Reshaping a nanobody against a glutaredoxin domain

The starting design was a nanobody (VHH) of 123 residues that could not be placed with confidence anywhere on its target, a glutaredoxin domain-containing protein from Candidatus Yanofskybacteria. All structures and binding outcomes described here were computed, and none was measured.

The target sequence, possibly a single domain of the protein: MPYLSMIRIYTTPVCAYCKMAKEYFKSKDLQYEEIALVGNPDAQQLVMSKAGMVAAPIIEINGRFVVGFNREEINKALG

The starting nanobody: EVQLVESGGGVVQPGGSLRLSCAASGFTISNYAMYWYRQAAGIERELIASISKDGSTDYVDSVKGRFTISRDNSENTMYLQMNSLRAEDTGLYYCASAREYNGVVRLDSYDYWGQGTLVTVSS

Folding the sequences together gives this model.
Amino acid sequence: MPYLSMIRIYTTPVCAYCKMAKEYFKSKDLQYEEIALVGNPDAQQLVMSKAGMVAAPIIEINGRFVVGFNREEINKALG
Amino acid sequence: EVQLVESGGGVVQPGGSLRLSCAASGFTISNYAMYWYRQAAGIERELIASISKDGSTDYVDSVKGRFTISRDNSENTMYLQMNSLRAEDTGLYYCASAREYNGVVRLDSYDYWGQGTLVTVSS
């Protein structure tokens, strides 16, 4: 079950919306992986190619990339 | 003539308090995320606190519970309340701003920086 719903949050340090996104997924009992963007050129390249910018937070849900903590778009991606 | 100007730094004893201000001119902070950094001698500048345009905050662990970031968009000013100060808090404190879009801030997109205000915590 958890491995069928893949959630990754691309973050930076001291990031208020990153904190809110993590708390949101925890409140829904959803597992997620946190990926740091600082010092991680592979993650930066991936989010640039998939989301069109290197920014935080970027939220990946089953391969769909949501820019920012947007509850409506996140909920759509969750299905 | 866009500026961020920090003020409120000074010399305090351990356990003391200071309130820093970051006044913006030439732009309005309402669409900006605002940040405090500090830099001790011989160390890279460290991001210590952030506040989003809607007022959501985050902090590094070393200042949590002691420092409070806040904003007053009507006064175009951001603040840092620093309590229970320690010797390791000594440094030059900078504010910075970055434009916020859809609850996200670009990694390389700091628009404005201040010149800093010095905080010295000594016994």

Residues are numbered sequentially along each chain, not by an antibody scheme. Each step mutated the best design so far and was compared with it.

The first step, V105G in the binder's CDR3, gave a predicted loss. Neither version had a reliable position on the target, so no contact could explain the difference. Glycine removes a branched side chain and loosens the backbone, which may have been unhelpful here. The starting design was kept.

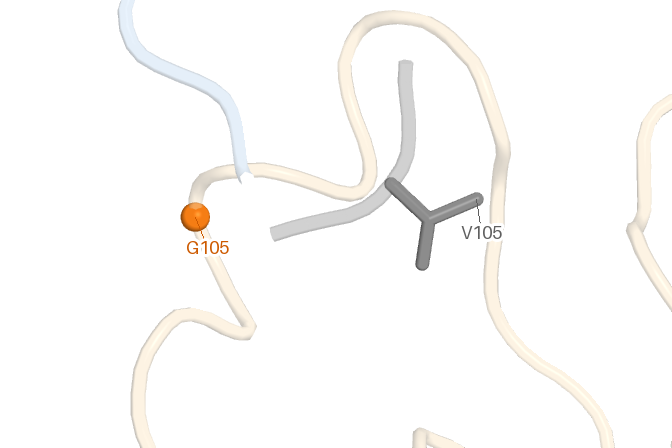
V105G with the old binder laid onto the new pose, the old side chain gray and the new one orange; target residues, blue in close-ups, are too distant to be drawn. These views use one predicted model apiece and draw its polar contacts as dashes; a bond that most other predictions lack is treated as absent in the text.

Next came V104F, one position earlier in CDR3, and the modelled interaction got far stronger. The previously unplaced binder now settled with F104 against the target's M53, A55, V67 and G68. This patch is largely nonpolar, and its alanine and glycine leave room for a broad ring, so phenylalanine probably supplied an anchor that valine was too short to provide. V104F was carried forward.

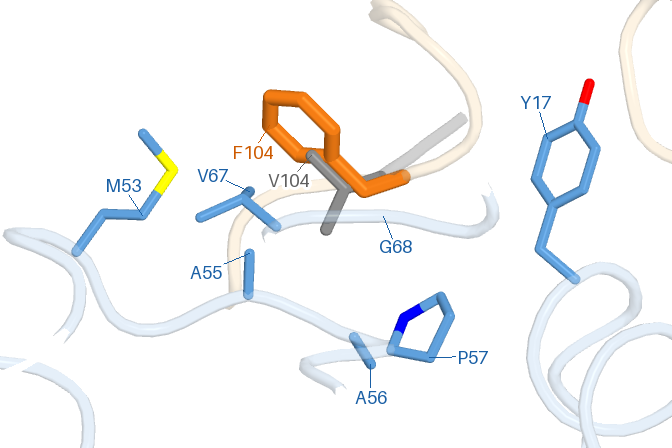
V104F among target residues Y17, M53, A55, A56, P57, V67 and G68.

G103L, also in CDR3, produced a large predicted loss. Binder G103 had formed a backbone-to-backbone hydrogen bond with the target's F69, whereas the leucine variant could no longer be docked with confidence. Leucine can make the same bond in principle, so the likelier trouble was its bulk or a loop shape that only glycine adopts easily. Glycine stayed.

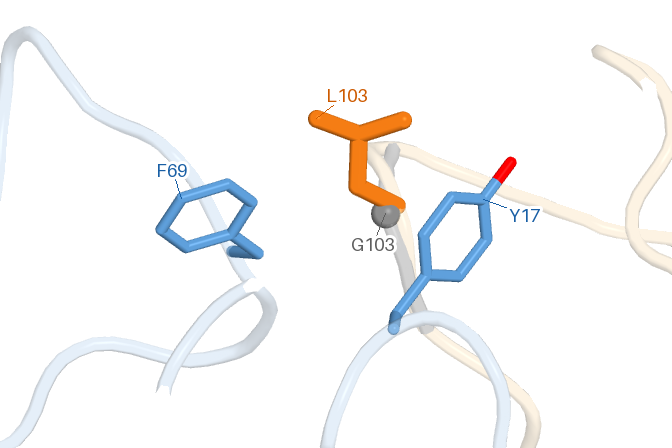
G103L beside target residues Y17 and F69.

In CDR2, S52T was superior by the score. Both serine and threonine rested against the target's Y17, and elsewhere binder D58 gained contact with target A16. Threonine keeps the hydroxyl and adds a methyl group, which may have improved the fit beside the ring or steadied the loop. The best design so far now held S52T/V104F.

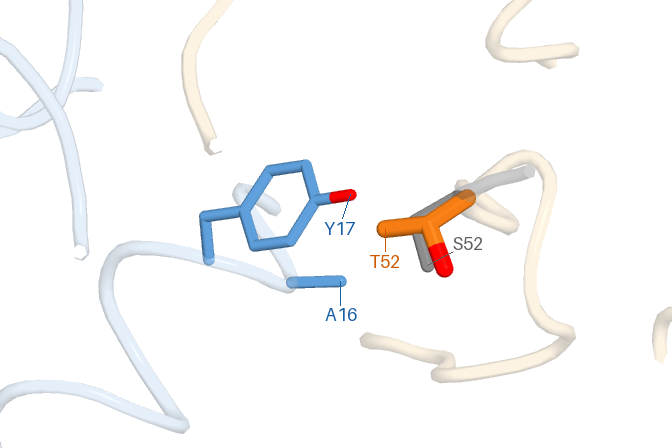
S52T with target residues A16 and Y17.

The CDR3 pair V105Y/L107I made the modelled interaction far weaker and was dropped. Position 105 kept its backbone hydrogen bond with target A56, and the tyrosine added contact with target C15. Isoleucine at 107, like leucine, lay against the target's T12, L37, V54 and A55 and bonded to the V54 backbone. These contacts did not explain the loss, and neither mutation could be blamed separately.

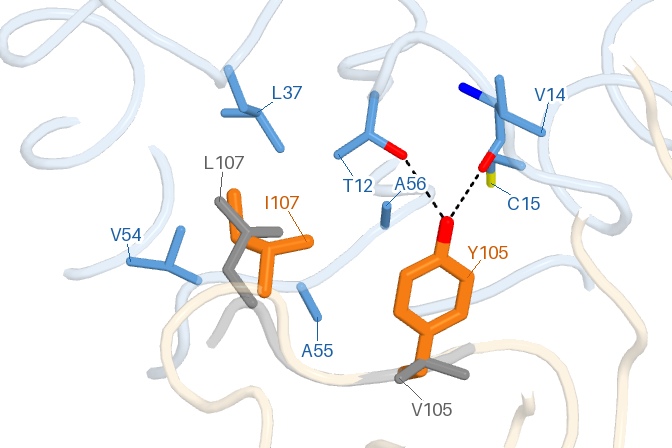
V105Y/L107I with target residues T12, V14, C15, L37, V54, A55 and A56.

A predicted loss followed R106G in CDR3. The arginine had only grazed the target's M53, V54 and A55, and glycine still brushed the latter two. Next door, however, binder L107 left target T12 and L37 and met Q44 instead. A residue with little direct contact can still help hold a loop in shape, which may have been the role of R106. It was retained.

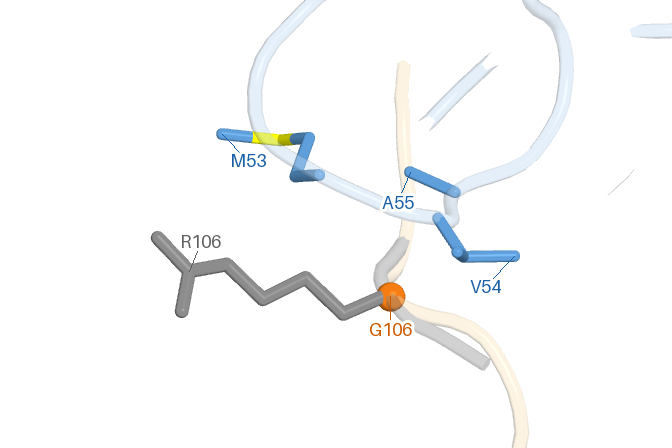
R106G near target residues M53, V54 and A55.

T52E/V105L, spanning CDR2 and CDR3, was far inferior by the score. Binder T52 had leaned on target Y17, and binder V105 had paired its backbone with target A56, but the mutant had no dependable placement. A long, charged side chain beside the ring or a larger one at 105 could each have been disruptive. The step did not separate them, and both were discarded.

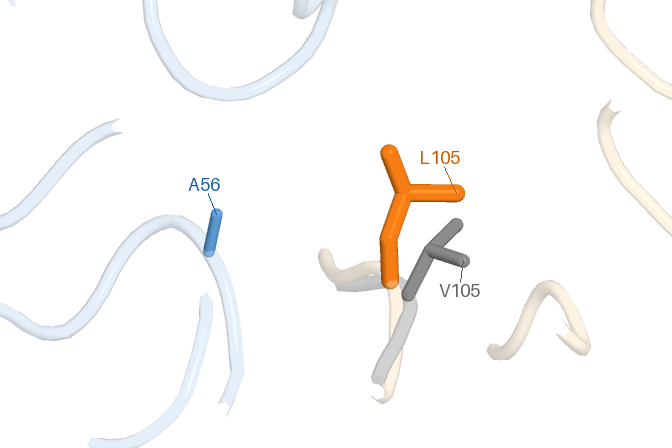
V105L beside target residue A56.

With E100S in CDR3, the modelled interaction got weaker. Glutamate had both hydrogen-bonded to the target's Y17 and lain against it, while serine scarcely reached it. A new contact between binder R106 and target M53 did not make up the difference. A carboxylate is a good acceptor for a tyrosine hydroxyl, and losing that partnership was the probable cost. The serine was not kept.

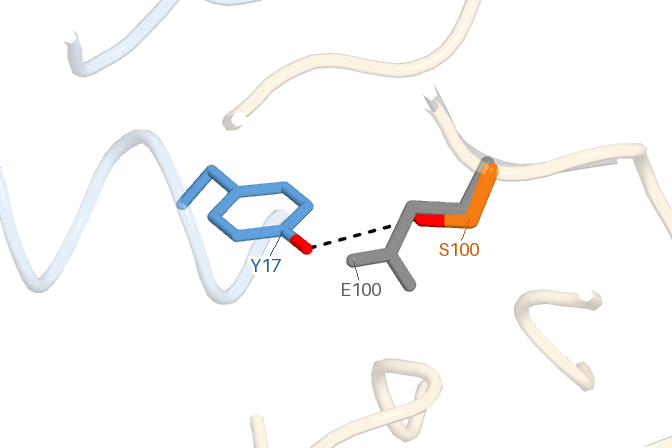
E100S beside target residue Y17.

S56L/E100D, in CDR2 and CDR3, brought a predicted gain. Serine at 56 had only skimmed the target's A16 and M20, whereas leucine nestled against Y17 and M20, whose ring and thioether offer a hydrophobic surface on the target helix. Aspartate at 100 preserved the hydrogen bond and close contact with Y17. The backbone of binder G103 also gained a hydrogen bond to that tyrosine, and binder L107 traded target L37 for Q44.

Fuller enclosure of Y17 was a plausible reason for the gain, although the credit could not be divided between the mutations. Both were carried forward, making S52T/S56L/E100D/V104F the best design so far.

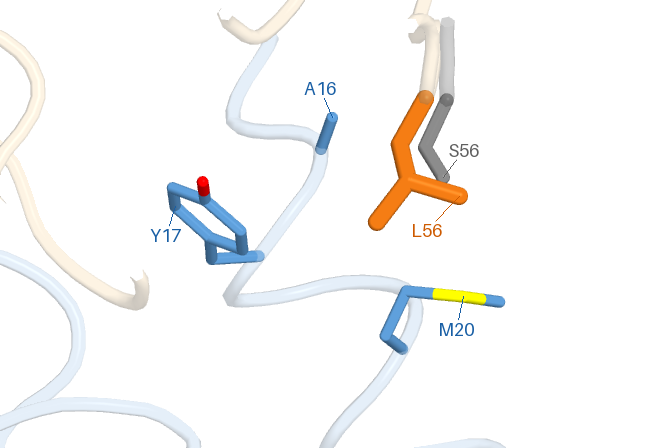
S56L with target residues A16, Y17 and M20.

Y59H in CDR2 left the modelled interaction about the same. Tyrosine and histidine each made only glancing contact with the target's V14, suggesting that the choice between these rings mattered little at the rim of the interface. Tyrosine remained.

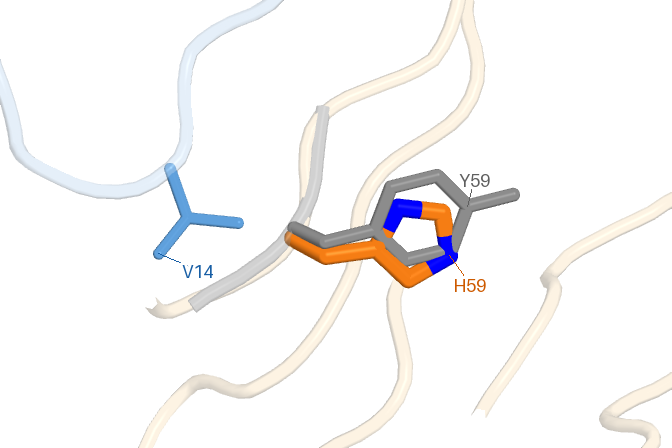
Y59H near target residue V14.

The next step, L56N/G103M, gave a large predicted loss. Asparagine at 56 still met target M20 but no longer Y17. Methionine at 103 pressed against the target's G68, F69 and N70 and kept the backbone bond with F69, while the bond to Y17 passed to the backbone of binder N102. Binder L107 also lost target Q44. Poorer cover of the helix, a rearranged CDR3 or both may have been responsible, and neither mutation was adopted.

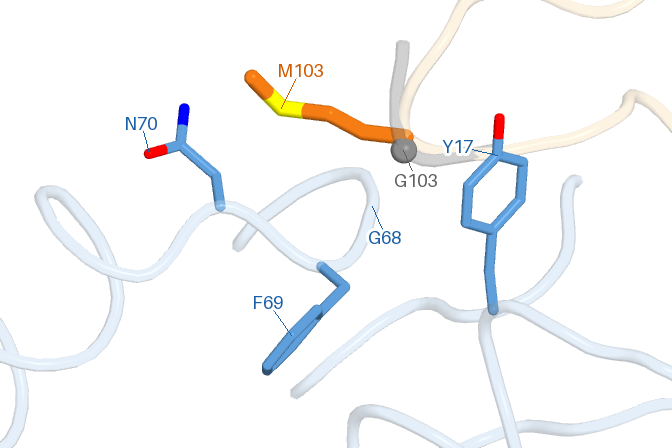
G103M with target residues Y17, G68, F69 and N70.

By the score, G103A/V105Y was far inferior. Alanine touched the target's G68 and F69 and held the backbone bond with F69, but lacked glycine's bond to Y17. Tyrosine at 105 kept its bond with target A56 and reached C15 and Y17. Elsewhere, binder L56 came away from target Y17, binder R106 gained target M53, and binder L107 exchanged target Q44 for A55 and A56. The added contacts may have come at the expense of the arrangement around Y17, though neither mutation was isolated. The pair was set aside.

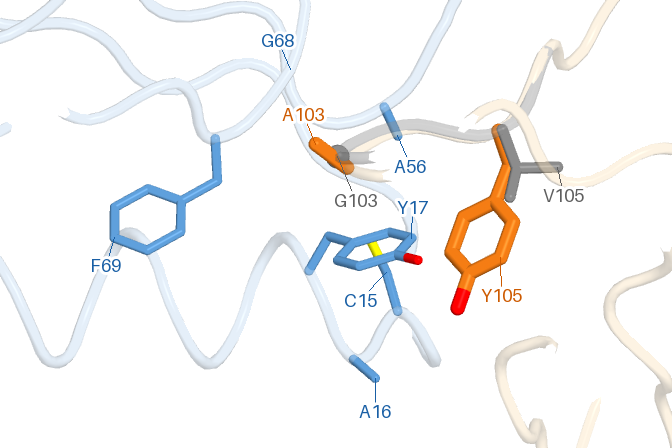
G103A/V105Y with target residues C15, A16, Y17, A56, G68 and F69.

T52V yielded no appreciable predicted change. Valine lay against the target's Y17 as threonine had, and also reached A16. The two side chains have nearly the same shape, but valine has no hydroxyl, so the earlier benefit over serine probably came from a compact, branched shape more than from hydrogen bonding. Threonine stayed in the design.

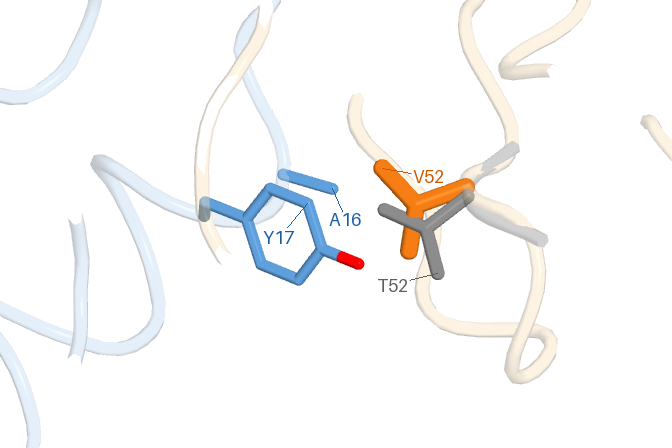
T52V with target residues A16 and Y17.

When D58L/G103V was introduced, the modelled interaction became far weaker. In CDR2, D58 had fitted against the target's V14, C15, A16 and K19 and hydrogen-bonded to the C15 backbone, while binder G103 had bonded to target Y17 and F69. With both replaced, the binder's position became uncertain. This step alone could not apportion the damage, and the pair was rejected.

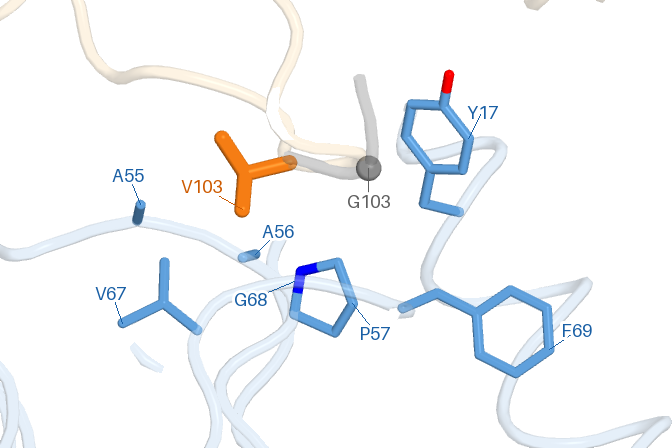
G103V among target residues Y17, A55, A56, P57, V67, G68 and F69.

On its own, D58L caused a large predicted loss. Leucine still touched the target's V14, C15, A16 and K19, but its side chain could not bond to the C15 backbone. Binder T57 lost its backbone hydrogen bond to target K19, and binder L56 and L107 parted from target Y17 and Q44, respectively. Aspartate, which was kept, probably suited this spot because backbone NH groups near the start of a helix and a nearby lysine both favor negative charge. Since this variant still had a defined pose, G103V appeared to have contributed to its disappearance in the preceding step.

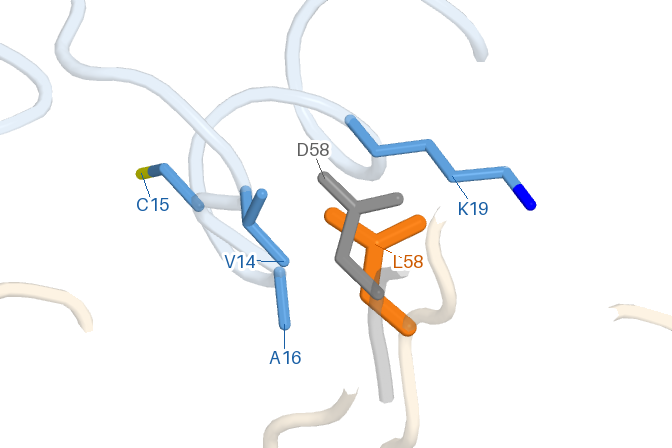
D58L with target residues V14, C15, A16 and K19.

T52L proved far inferior by the score and was not retained. Leucine kept contact with the target's Y17 and added A16, just as valine had, but its neighbors suffered. Binder S50 and L56 no longer sat against target V14 and Y17, respectively, and binder T57 lost its bond to target K19. The longer side chain probably wedged CDR2 away from the helix, in a space that accommodated threonine or valine.

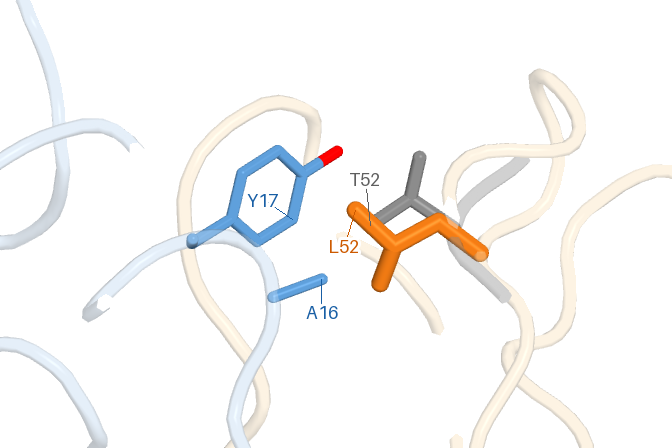
T52L with target residues A16 and Y17.

D58G weakened the modelled interaction, and aspartate again stayed. Glycine made only faint contact with the target's V14 and A16, and the bond to the C15 backbone was gone. Binder S50 lost its close fit to target V14, while binder L107 swapped target Q44 for L37 and A55. The loss was milder than with leucine, suggesting that leaving this polar site empty cost less than filling it with a hydrophobic group.

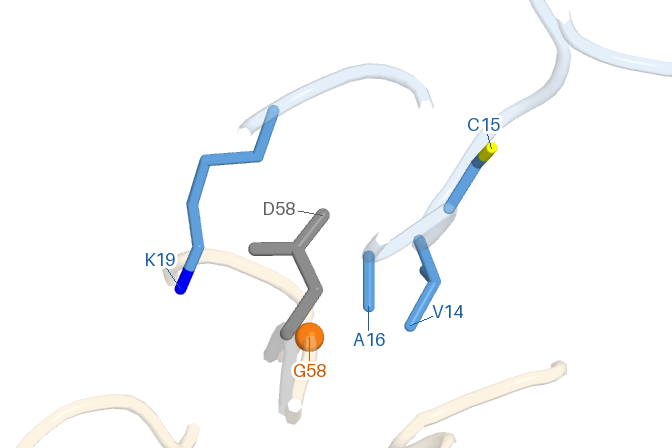
D58G with target residues V14, C15, A16 and K19.

The best design overall was S52T/S56L/E100D/V104F, which showed a large predicted gain over the start and had a confidently modelled interface.

Its sequence: EVQLVESGGGVVQPGGSLRLSCAASGFTISNYAMYWYRQAAGIERELIASITKDGLTDYVDSVKGRFTISRDNSENTMYLQMNSLRAEDTGLYYCASARDYNGFVRLDSYDYWGQGTLVTVSS

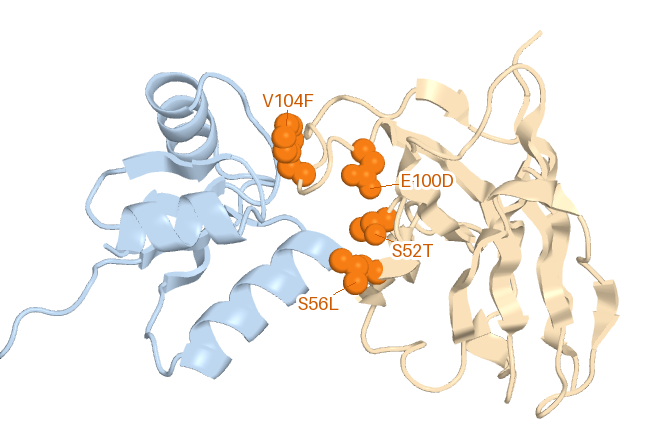
The whole final complex, with the target pale blue, the binder pale orange and the side chains of S52T/S56L/E100D/V104F as orange spheres.

Against this target, the predictions favored a binder with a large hydrophobic ring at 104, phenylalanine here, on the target patch of M53, A55, V67 and G68. Around that anchor, binder G103, V105 and L107 made backbone hydrogen bonds with target F69, A56 and V54, respectively. They also favored surrounding the target's Y17 with a small branched residue at binder position 52, either threonine or valine, and a carboxylate at 100. Leucine at 56 covered target Y17 and M20, although its gain was seen only together with E100D. Aspartate was preferred at 58, where it bonded to the target's C15 backbone, supported by binder S50 and framework L47 on target V14 and by the backbone of binder T57 on target K19.

The predictions disfavored leucine at binder position 52, serine at 100, leucine or glycine at 58, and glycine at 106 or, in the unplaced starting design, at 105. Every design that replaced G103 or enlarged V105 also fared far worse, although only G103L was tested alone. Several of those variants added contacts, so what the predictions favored was filling the hydrophobic patch while keeping its flanking residues small and the hydrogen bonds to the target intact.